Engineer: The target is an anti-sigma factor antagonist from Micrococcales, with this sequence: MGRLRPRGVERDHPGRALSWPQGPVHRRKADRPVNLTVTSGSAYAVIALEGRLTAPGVPRLRSAISELVDGGSNRVVIDLAGTEFVDSSGLGALIGGLKSARLAGGDLRIARVTEPVRRVLKLTNLDRVLREYDTVEAAFDER

The starting binder is a nanobody: EVQLVESGGGVVQPGGSLRLSCVASRIISSSSSRAWYRQTPGNQRDWLATILKDGYIIYADSVKGRFTVSRDNAKNTVYLQMNSLRPEDTALYYCRDSKRGYWGQGTLVTVSS

Structure prediction before any mutation:
């Protein structure tokens, strides 16, 4: 792990303020619910997430997956290109959705996973259950 | 028991508009989401849109931009405003309480010239 050798001048960089996030401010580190866009196709449906997948957004994701599965779209791709963070609640929603899709005879797969989210999947060993794909189109390309 | 009643269906020409209503007979609106579906004979129900407890609305791609969901909590009613109707929108339209899985009886929309 590249610690560049200089002893004693190293500093932890735990998120010092960088040029002042001076926008319309407030207590905004609060979790805003993730936004999502649903696109249905004949082969699979896509739920594209934008923002942080954490507890406040879980009802949105669970609902989208449930409505797709109950409506007959049991092959679901979660597009994570716009998601930079996921917590344990968000992971639970993905796993719950996977279970639902599989019980309906389909599957739930994730695509375009960002590096921070990939690290969480790896640390929690959920990368063994939620296989990631490089593109949305590859997720259900079974050839 | 929870009861869901759809209304507002009818016959309309292509390009026309209709507003459907879904009235729930119980006060559980703060804890449940409501969804709209439609079904044609011989086919599975198609999900159209869902309004969640927090007011967030998810639309299926097929109706985005033409259909709008709104809610009146005082009347425990969810609406589906359908604009620019096409013959392909002819179907039986259902309301669903996703938390308990209850369905309404449906209201028929016919779009024909």
């Amino acid at each position: 792990m590249g610690r560049l050798r200089p002893r004693g001048v190293e500093r932890d960089h735990p998120g010092r303020a960088l040029s002042w996030p001076q926008g319309p401010v407030h207590r905004r580190k609060a979790d805003r619910p993730v936004n999502l866009t649903v696109t249905s196709g004949s082969a699979y449906a896509v739920i594209a997430l934008e923002g942080r997948l954490t507890a406040p957004g879980v009802p949105r994701l669970r609902s989208a997956i449930s409505e797709l599965v109950d409506g007959g779209s049991n092959r679901v791709v979660i597009d994570l290109a716009g998601t930079e963070f996921v917590d344990s609640s968000g992971l639970g929603a993905l796993i719950g959705g996977l279970k639902s899709a599989r019980l309906a005879g389909g599957d739930l797969r994730i695509a375009r996973v960002t590096e921070p989210v990939r690290r969480v999947l790896k640390l929690t060993n959920l990368d063994r259950v939620l296989r990631e794909y490089d593109t949305v189109e590859a997720a259900f390309d079974e050839r | 028991e929870v009861q869901l009643v759809e209304s507002g269906g009818g016959v309309v020409q292509p390009g026309g508009s209709l507003r459907l209503s879904c009235v729930a007979s119980r006060i559980i609106s703060s804890s449940s989401s409501r969804a709209w579906y439609r079904q044609t004979p011989g086919n599975q129900r198609d999900w159209l849109a869902t309004i969640l407890k927090d007011g967030y609305i998810i639309y299926a791609d097929s109706v985005k931009g033409r259909f709008t969901v709104s809610r009146d909590n005082a009347k425990n009613t969810v609406y589906l405003q359908m604009n620019s109707l096409r013959p392909e929108d002819t179907a039986l339209y259902y309301c669903r309480d996703s938390k308990r899985g209850y369905w309404g009886q449906g209201t028929l929309v016919t779009v024909s010239s």

How does it sit?

Analyst: All structures and binding outcomes here come from computation, not measurement. Numbering runs sequentially along each chain, without an antibody scheme.

In the binder's CDR2, L52 rests against target P59, R60 and S63, and D54 forms a salt bridge with R60. Binder Y56 lies against target N35, L36 and R60, hydrogen bonding to the L36 backbone, while binder I58 meets target L36 and A64.

From the framework, W47 covers target V38, E67 and L68, and D61 touches target T39. Framework Y37 and CDR3 residue S98 hydrogen bond to target E67, and binder R96 pairs with target D70.

Engineer: What does Y59S+S98K do?

Analyst: Predicted affinity is higher, and this mutant becomes the current lead. The pose shifts, and lysine replaces serine's hydrogen bond with salt bridges to target E67 and D70, a plausible match for this acidic stretch of helix. Binder position 59 only grazes target V38 either way, though this pair cannot separate the changes.

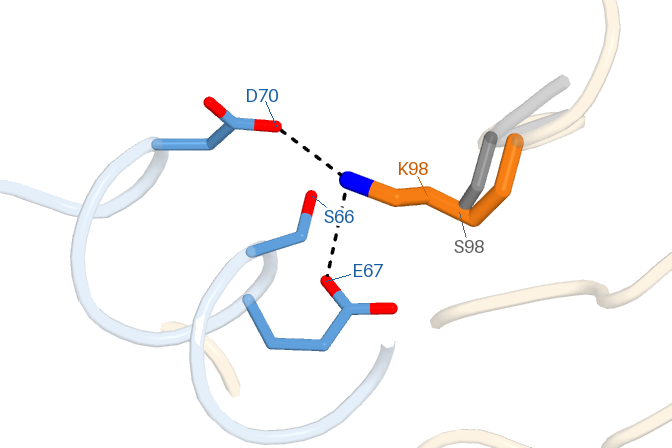
S98K near target S66, E67 and D70, with the old binder laid onto the new pose, the old side chain gray, the new one orange and target residues blue. The close-ups each come from a single predicted structure, whose polar contacts are dashed; a bond that most other predictions lack is treated as absent in the text.

Engineer: And G55N+Y56F, in CDR2?

Analyst: It ranks worse. Phenylalanine keeps the ring contacts but loses tyrosine's hydrogen bonds to target N35 and the L36 backbone. Binder position 55 gives up a faint touch on target R11, and the pose moves. The missing hydroxyl may matter, but so may glycine's flexibility.

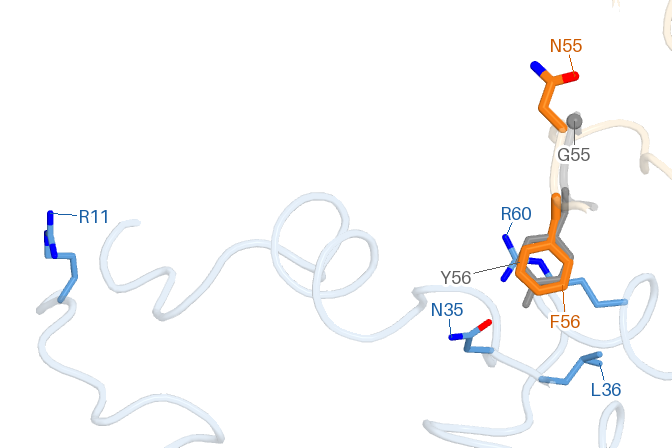
G55N+Y56F with target R11, N35, L36 and R60.

Engineer: What about K98S by itself?

Analyst: That reversal is expected to hurt. The salt bridges to target E67 and D70 give way to a hydrogen bond with E67. Binder Y37 and R96 gain contacts with E67 as the pose shifts, apparently without making up the loss. This isolates lysine as a useful change.

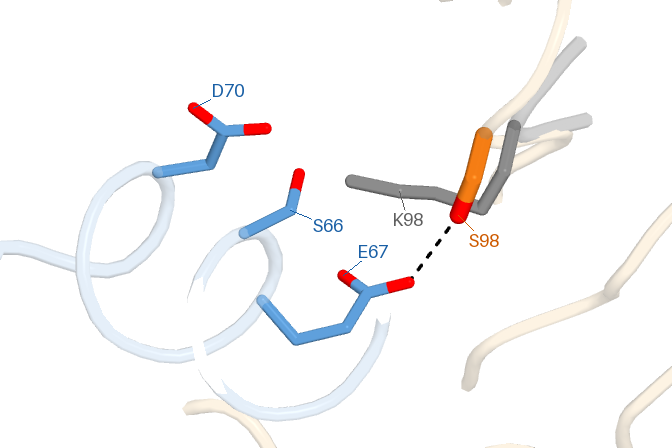
K98S beside target S66, E67 and D70.

Engineer: How does D54E fare?

Analyst: Predicted affinity is far lower. Aspartate pairs with target R60, whereas the glutamate mutant cannot be placed reliably. Since the charge is the same, the extra length probably spoils the geometry.

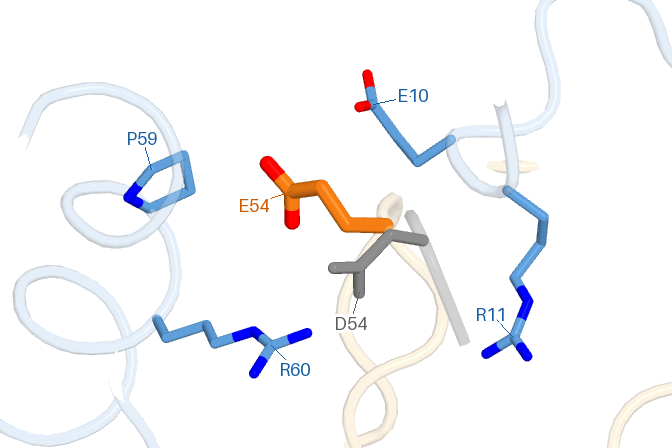
D54E laid onto the earlier pose, with target E10, R11, P59 and R60.

Engineer: What happens with Y56F+K98D?

Analyst: It is a much poorer predicted binder, with no dependable pose. It removes the hydroxyl that bonds to target N35 and L36, and puts a negative charge beside target E67 and D70. Repulsion is a likely contributor, though either change could cost something.

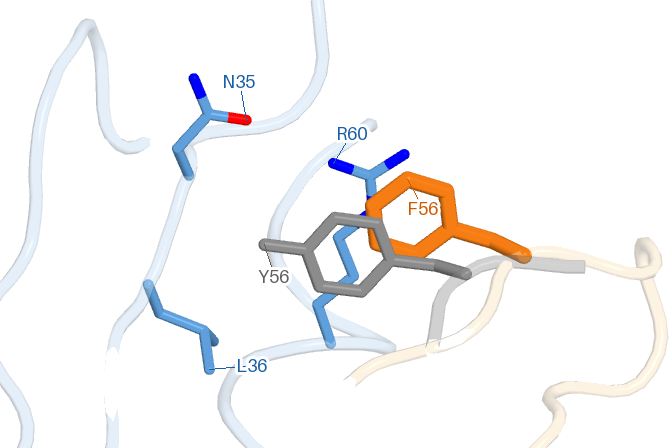
Y56F beside target N35, L36 and R60.

Engineer: And S29W+D54Q?

Analyst: This ranks far worse, and its placement is uncertain. S29, in CDR1, has no stable target contact to lose, while neutral glutamine cannot reproduce the salt bridge from D54 to target R60. That suggests the lost charge matters, without clearing the bulky tryptophan.

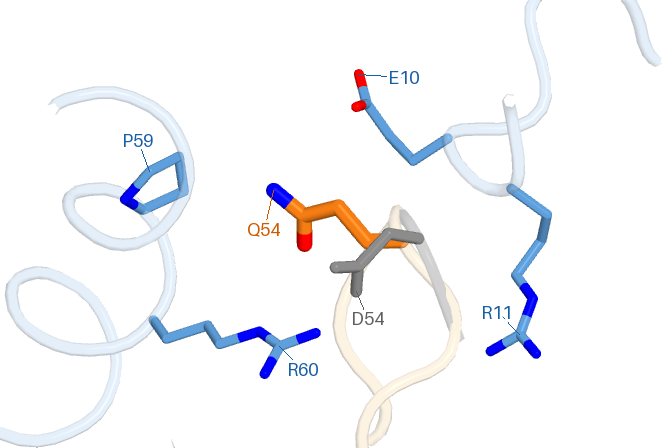
D54Q overlaid on the earlier pose, near target E10, R11, P59 and R60.

Engineer: What comes of S31A+K98N?

Analyst: Predicted affinity falls sharply, and no trustworthy pose emerges. S31 is another CDR1 residue without a lasting target contact. Asparagine is shorter than lysine and uncharged, so losing the salt bridges to target E67 and D70 is the likelier cause.

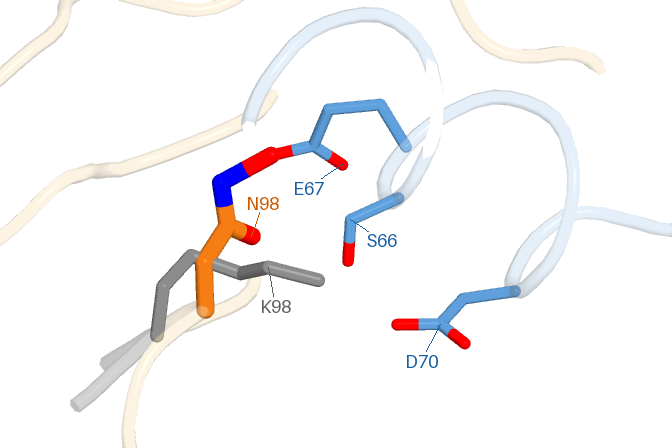
K98N with target S66, E67 and D70.

Engineer: How about L52P?

Analyst: It is expected to hurt badly. Leucine lies against target R60 and S63, and with proline the binder has no clear position. Proline offers less reach and restricts the backbone, so it may distort CDR2.

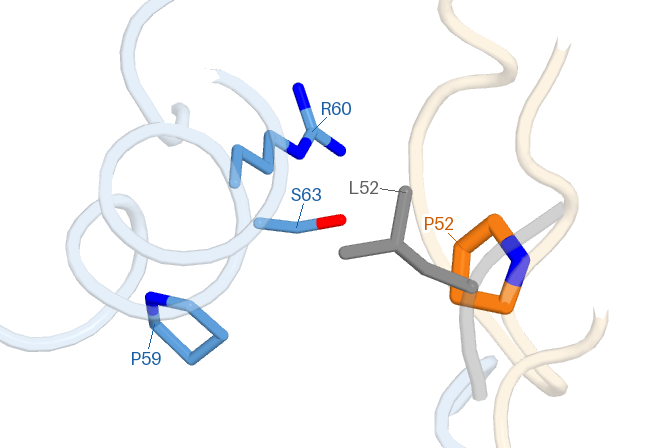
L52P laid onto the earlier pose, beside target P59, R60 and S63.

Engineer: And L52Y at the same position?

Analyst: It also ranks far worse, with no reliable pose. Tyrosine may be too large for the space against target R60 and S63. Together, these mutants suggest that leucine's size and shape suit the site.

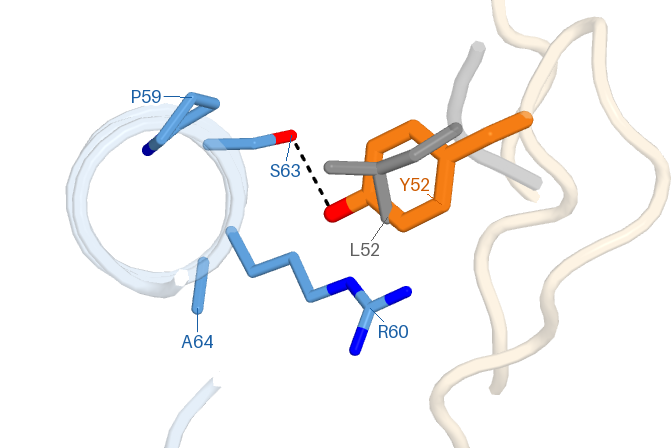
L52Y near target P59, R60, S63 and A64.

Engineer: What does K99S+R100N do in CDR3?

Analyst: It is a better predicted binder and becomes the current lead. Neither position holds a steady target contact before or after, so direct contacts do not explain the gain. The pose shifts, bringing binder Y37 against target E67 and binder L52 against target P59. The effect may be indirect, and neither change can be credited alone.

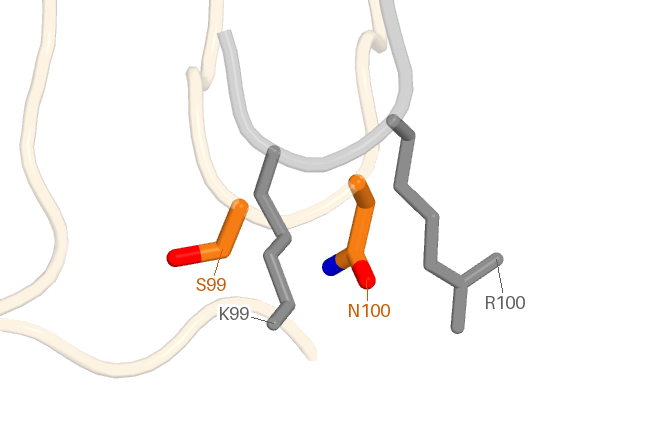
K99S+R100N, with no target residue close enough to draw.

Engineer: How does D54E behave on this lead?

Analyst: Again, predicted affinity is much lower. A pose with aspartate bridging to target R60 gives way to an uncertain one. The repeat strengthens the inference that side-chain length matters here.

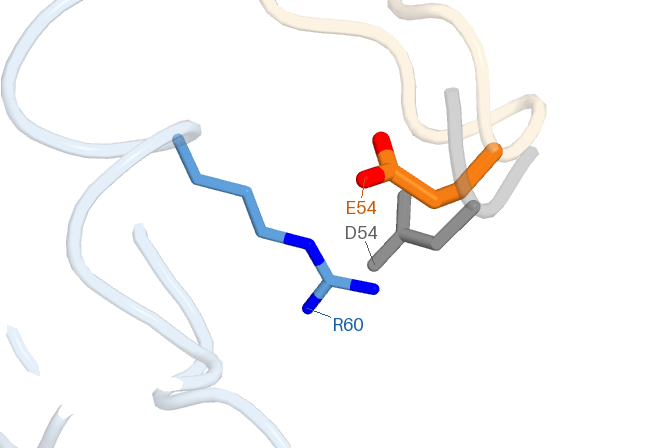
D54E beside target R60.

Engineer: What about T50I+Y56M?

Analyst: The pair ranks far worse and cannot be positioned with confidence. In the current lead, binder T50 hydrogen bonds to target E67, while binder Y56 rests against target N35 and R60 and bonds to the L36 backbone. Both replacements lack a hydroxyl, and methionine also lacks the ring, so either could be responsible.

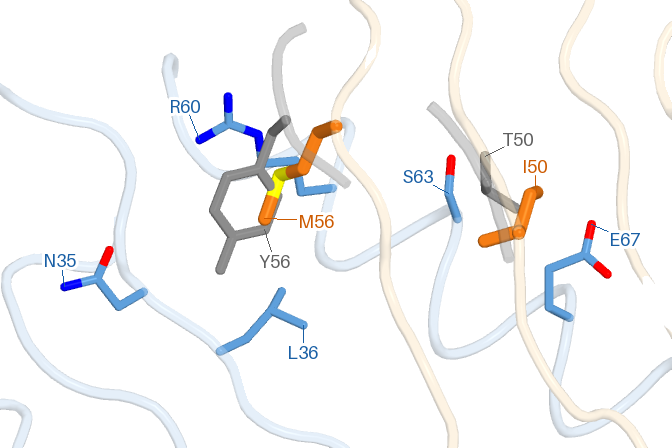
T50I+Y56M with target N35, L36, R60, S63 and E67.

Engineer: And K98S on the current lead?

Analyst: This time it is a far poorer predicted binder. The salt bridge to target E67 becomes a hydrogen bond, and binder Y56 loses its contact with target N35. Binder Y37 and R96 gain interactions with E67, but a positive charge from R96 seems no substitute for one at 98.

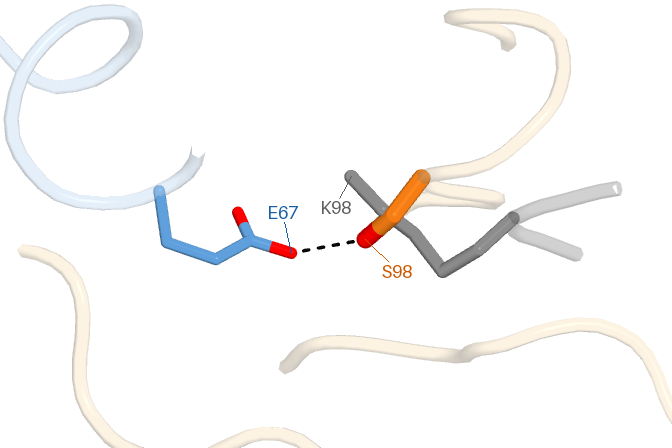
K98S next to target E67.

Engineer: What does S59Y do?

Analyst: Restoring the starting tyrosine is expected to help, and this becomes the current lead. Either residue only brushes target V38, and binder I58 loses contact with target A64, so the contacts offer no explanation. It does suggest that the earlier Y59S was simply carried along with the lysine.

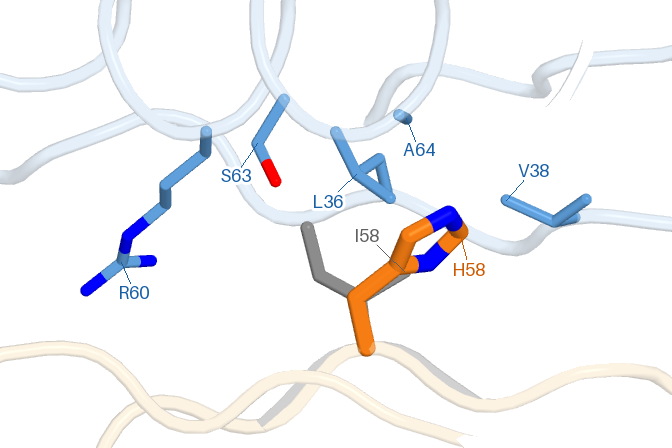
S59Y, with no target residue near enough to show.

Engineer: How does T50A+K98N compare?

Analyst: Predicted affinity is far lower. Asparagine hydrogen bonds to target S66, and both new residues touch target E67, but the salt bridge is gone. In the shifted pose, binder Y37 and W47 lose their hold on E67, although binder S33 gains a hydrogen bond to it. This fits a need for charge at 98, with alanine's share unresolved.

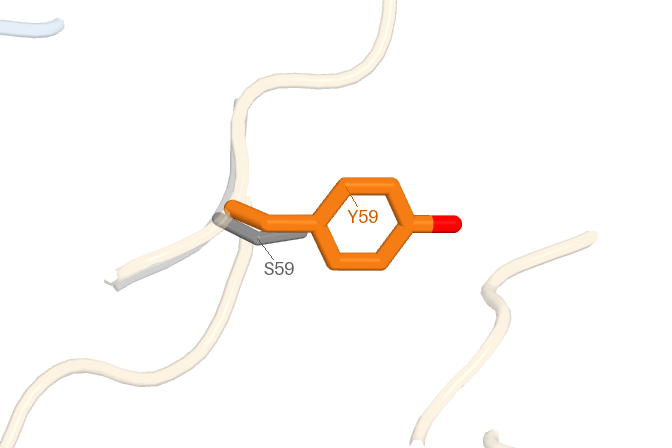

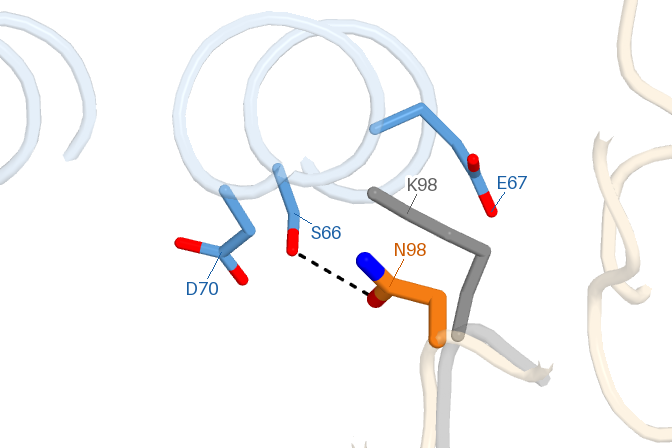

K98N near target S66, E67 and D70, with the old binder laid onto the new pose.

Engineer: And Y59L+K98V?

Analyst: It ranks much worse, with no settled placement. Valine is short and nonpolar and cannot form lysine's salt bridge to target E67. Losing binder Y59 may also count, despite its marginal contact with target V38.

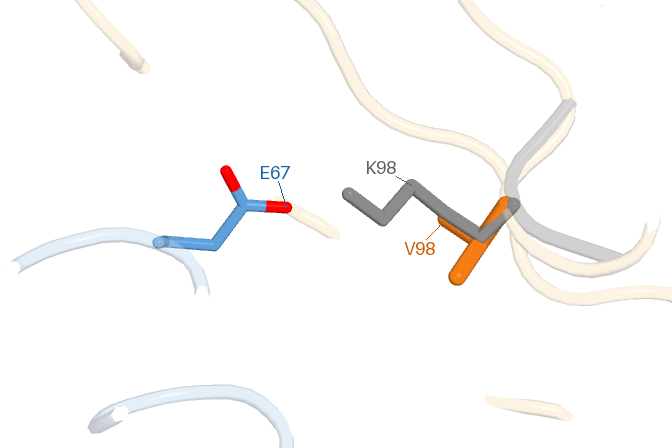
K98V overlaid on the earlier pose, beside target E67.

Engineer: What happens with I58Y?

Analyst: It is expected to hurt greatly. Isoleucine sits against target L36 and R60. Tyrosine keeps L36 and loses R60, while reaching target V38, S63 and A64 and hydrogen bonding to S63 and the A64 backbone. Other polar contacts appear elsewhere, but binder Y37 no longer presses against target E67, nor binder D61 against target S40. The contacts do not readily explain so large a drop; perhaps the bigger ring disturbs the overall fit.

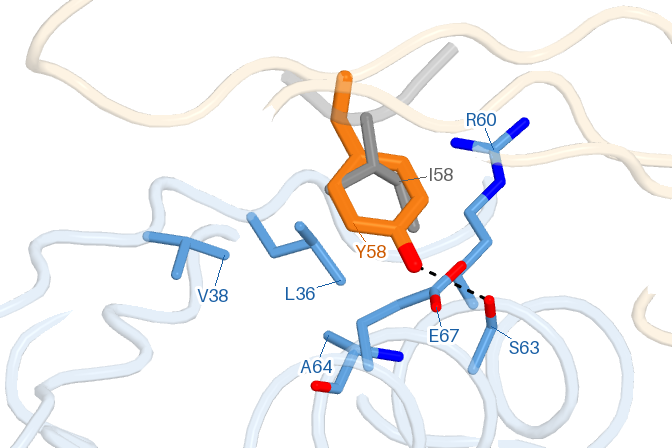
I58Y among target L36, V38, R60, S63, A64 and E67.

Engineer: Which design is best overall?

Analyst: The one carrying S98K+K99S+R100N, with Y59 as it began. It ranks far better than the start, and its predicted interface is confident. Its sequence is: EVQLVESGGGVVQPGGSLRLSCVASRIISSSSSRAWYRQTPGNQRDWLATILKDGYIIYADSVKGRFTVSRDNAKNTVYLQMNSLRPEDTALYYCRDKSNGYWGQGTLVTVSS

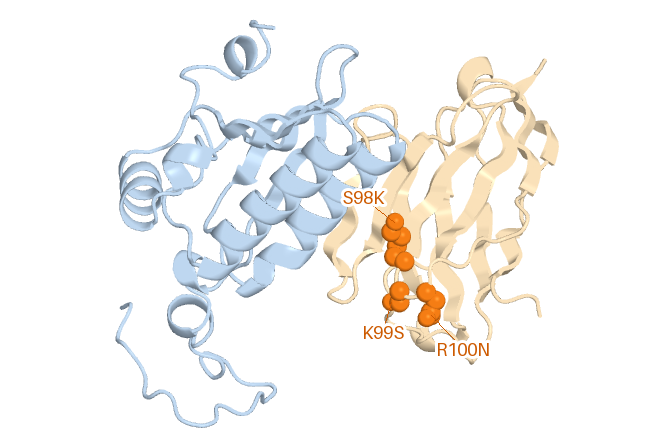
The whole final complex, with the target pale blue, the binder pale orange and side chains that differ from the start as orange spheres.

Engineer: What does this target want from a binder?

Analyst: The predictions favor matching the opposite charges along its helix, with a short aspartate at binder 54 for target R60 and a long, positive lysine at binder 98 for target E67. In CDR2, they favor medium aliphatic side chains, L52 against target R60 and I58 against target L36 and R60, plus Y56, whose hydroxyl can reach the L36 backbone.

The framework completes the modelled interface, though no mutant tests these positions: Y37 meets target E67, W47 covers target V38 and E67, Q44 reaches target D70 and G71, and D61 meets target T39 and S40. Away from the main contacts, the predictions prefer tyrosine to serine at binder 59, and the neutral pair S99 and N100 to the original basic pair.

They argue against lengthening D54, removing the charge at 98, or placing proline at 52 or tyrosine at 52 or 58. Neutralizing D54 or removing the hydroxyls at 50 and 56 also looks unfavorable, though that evidence comes only from combined changes.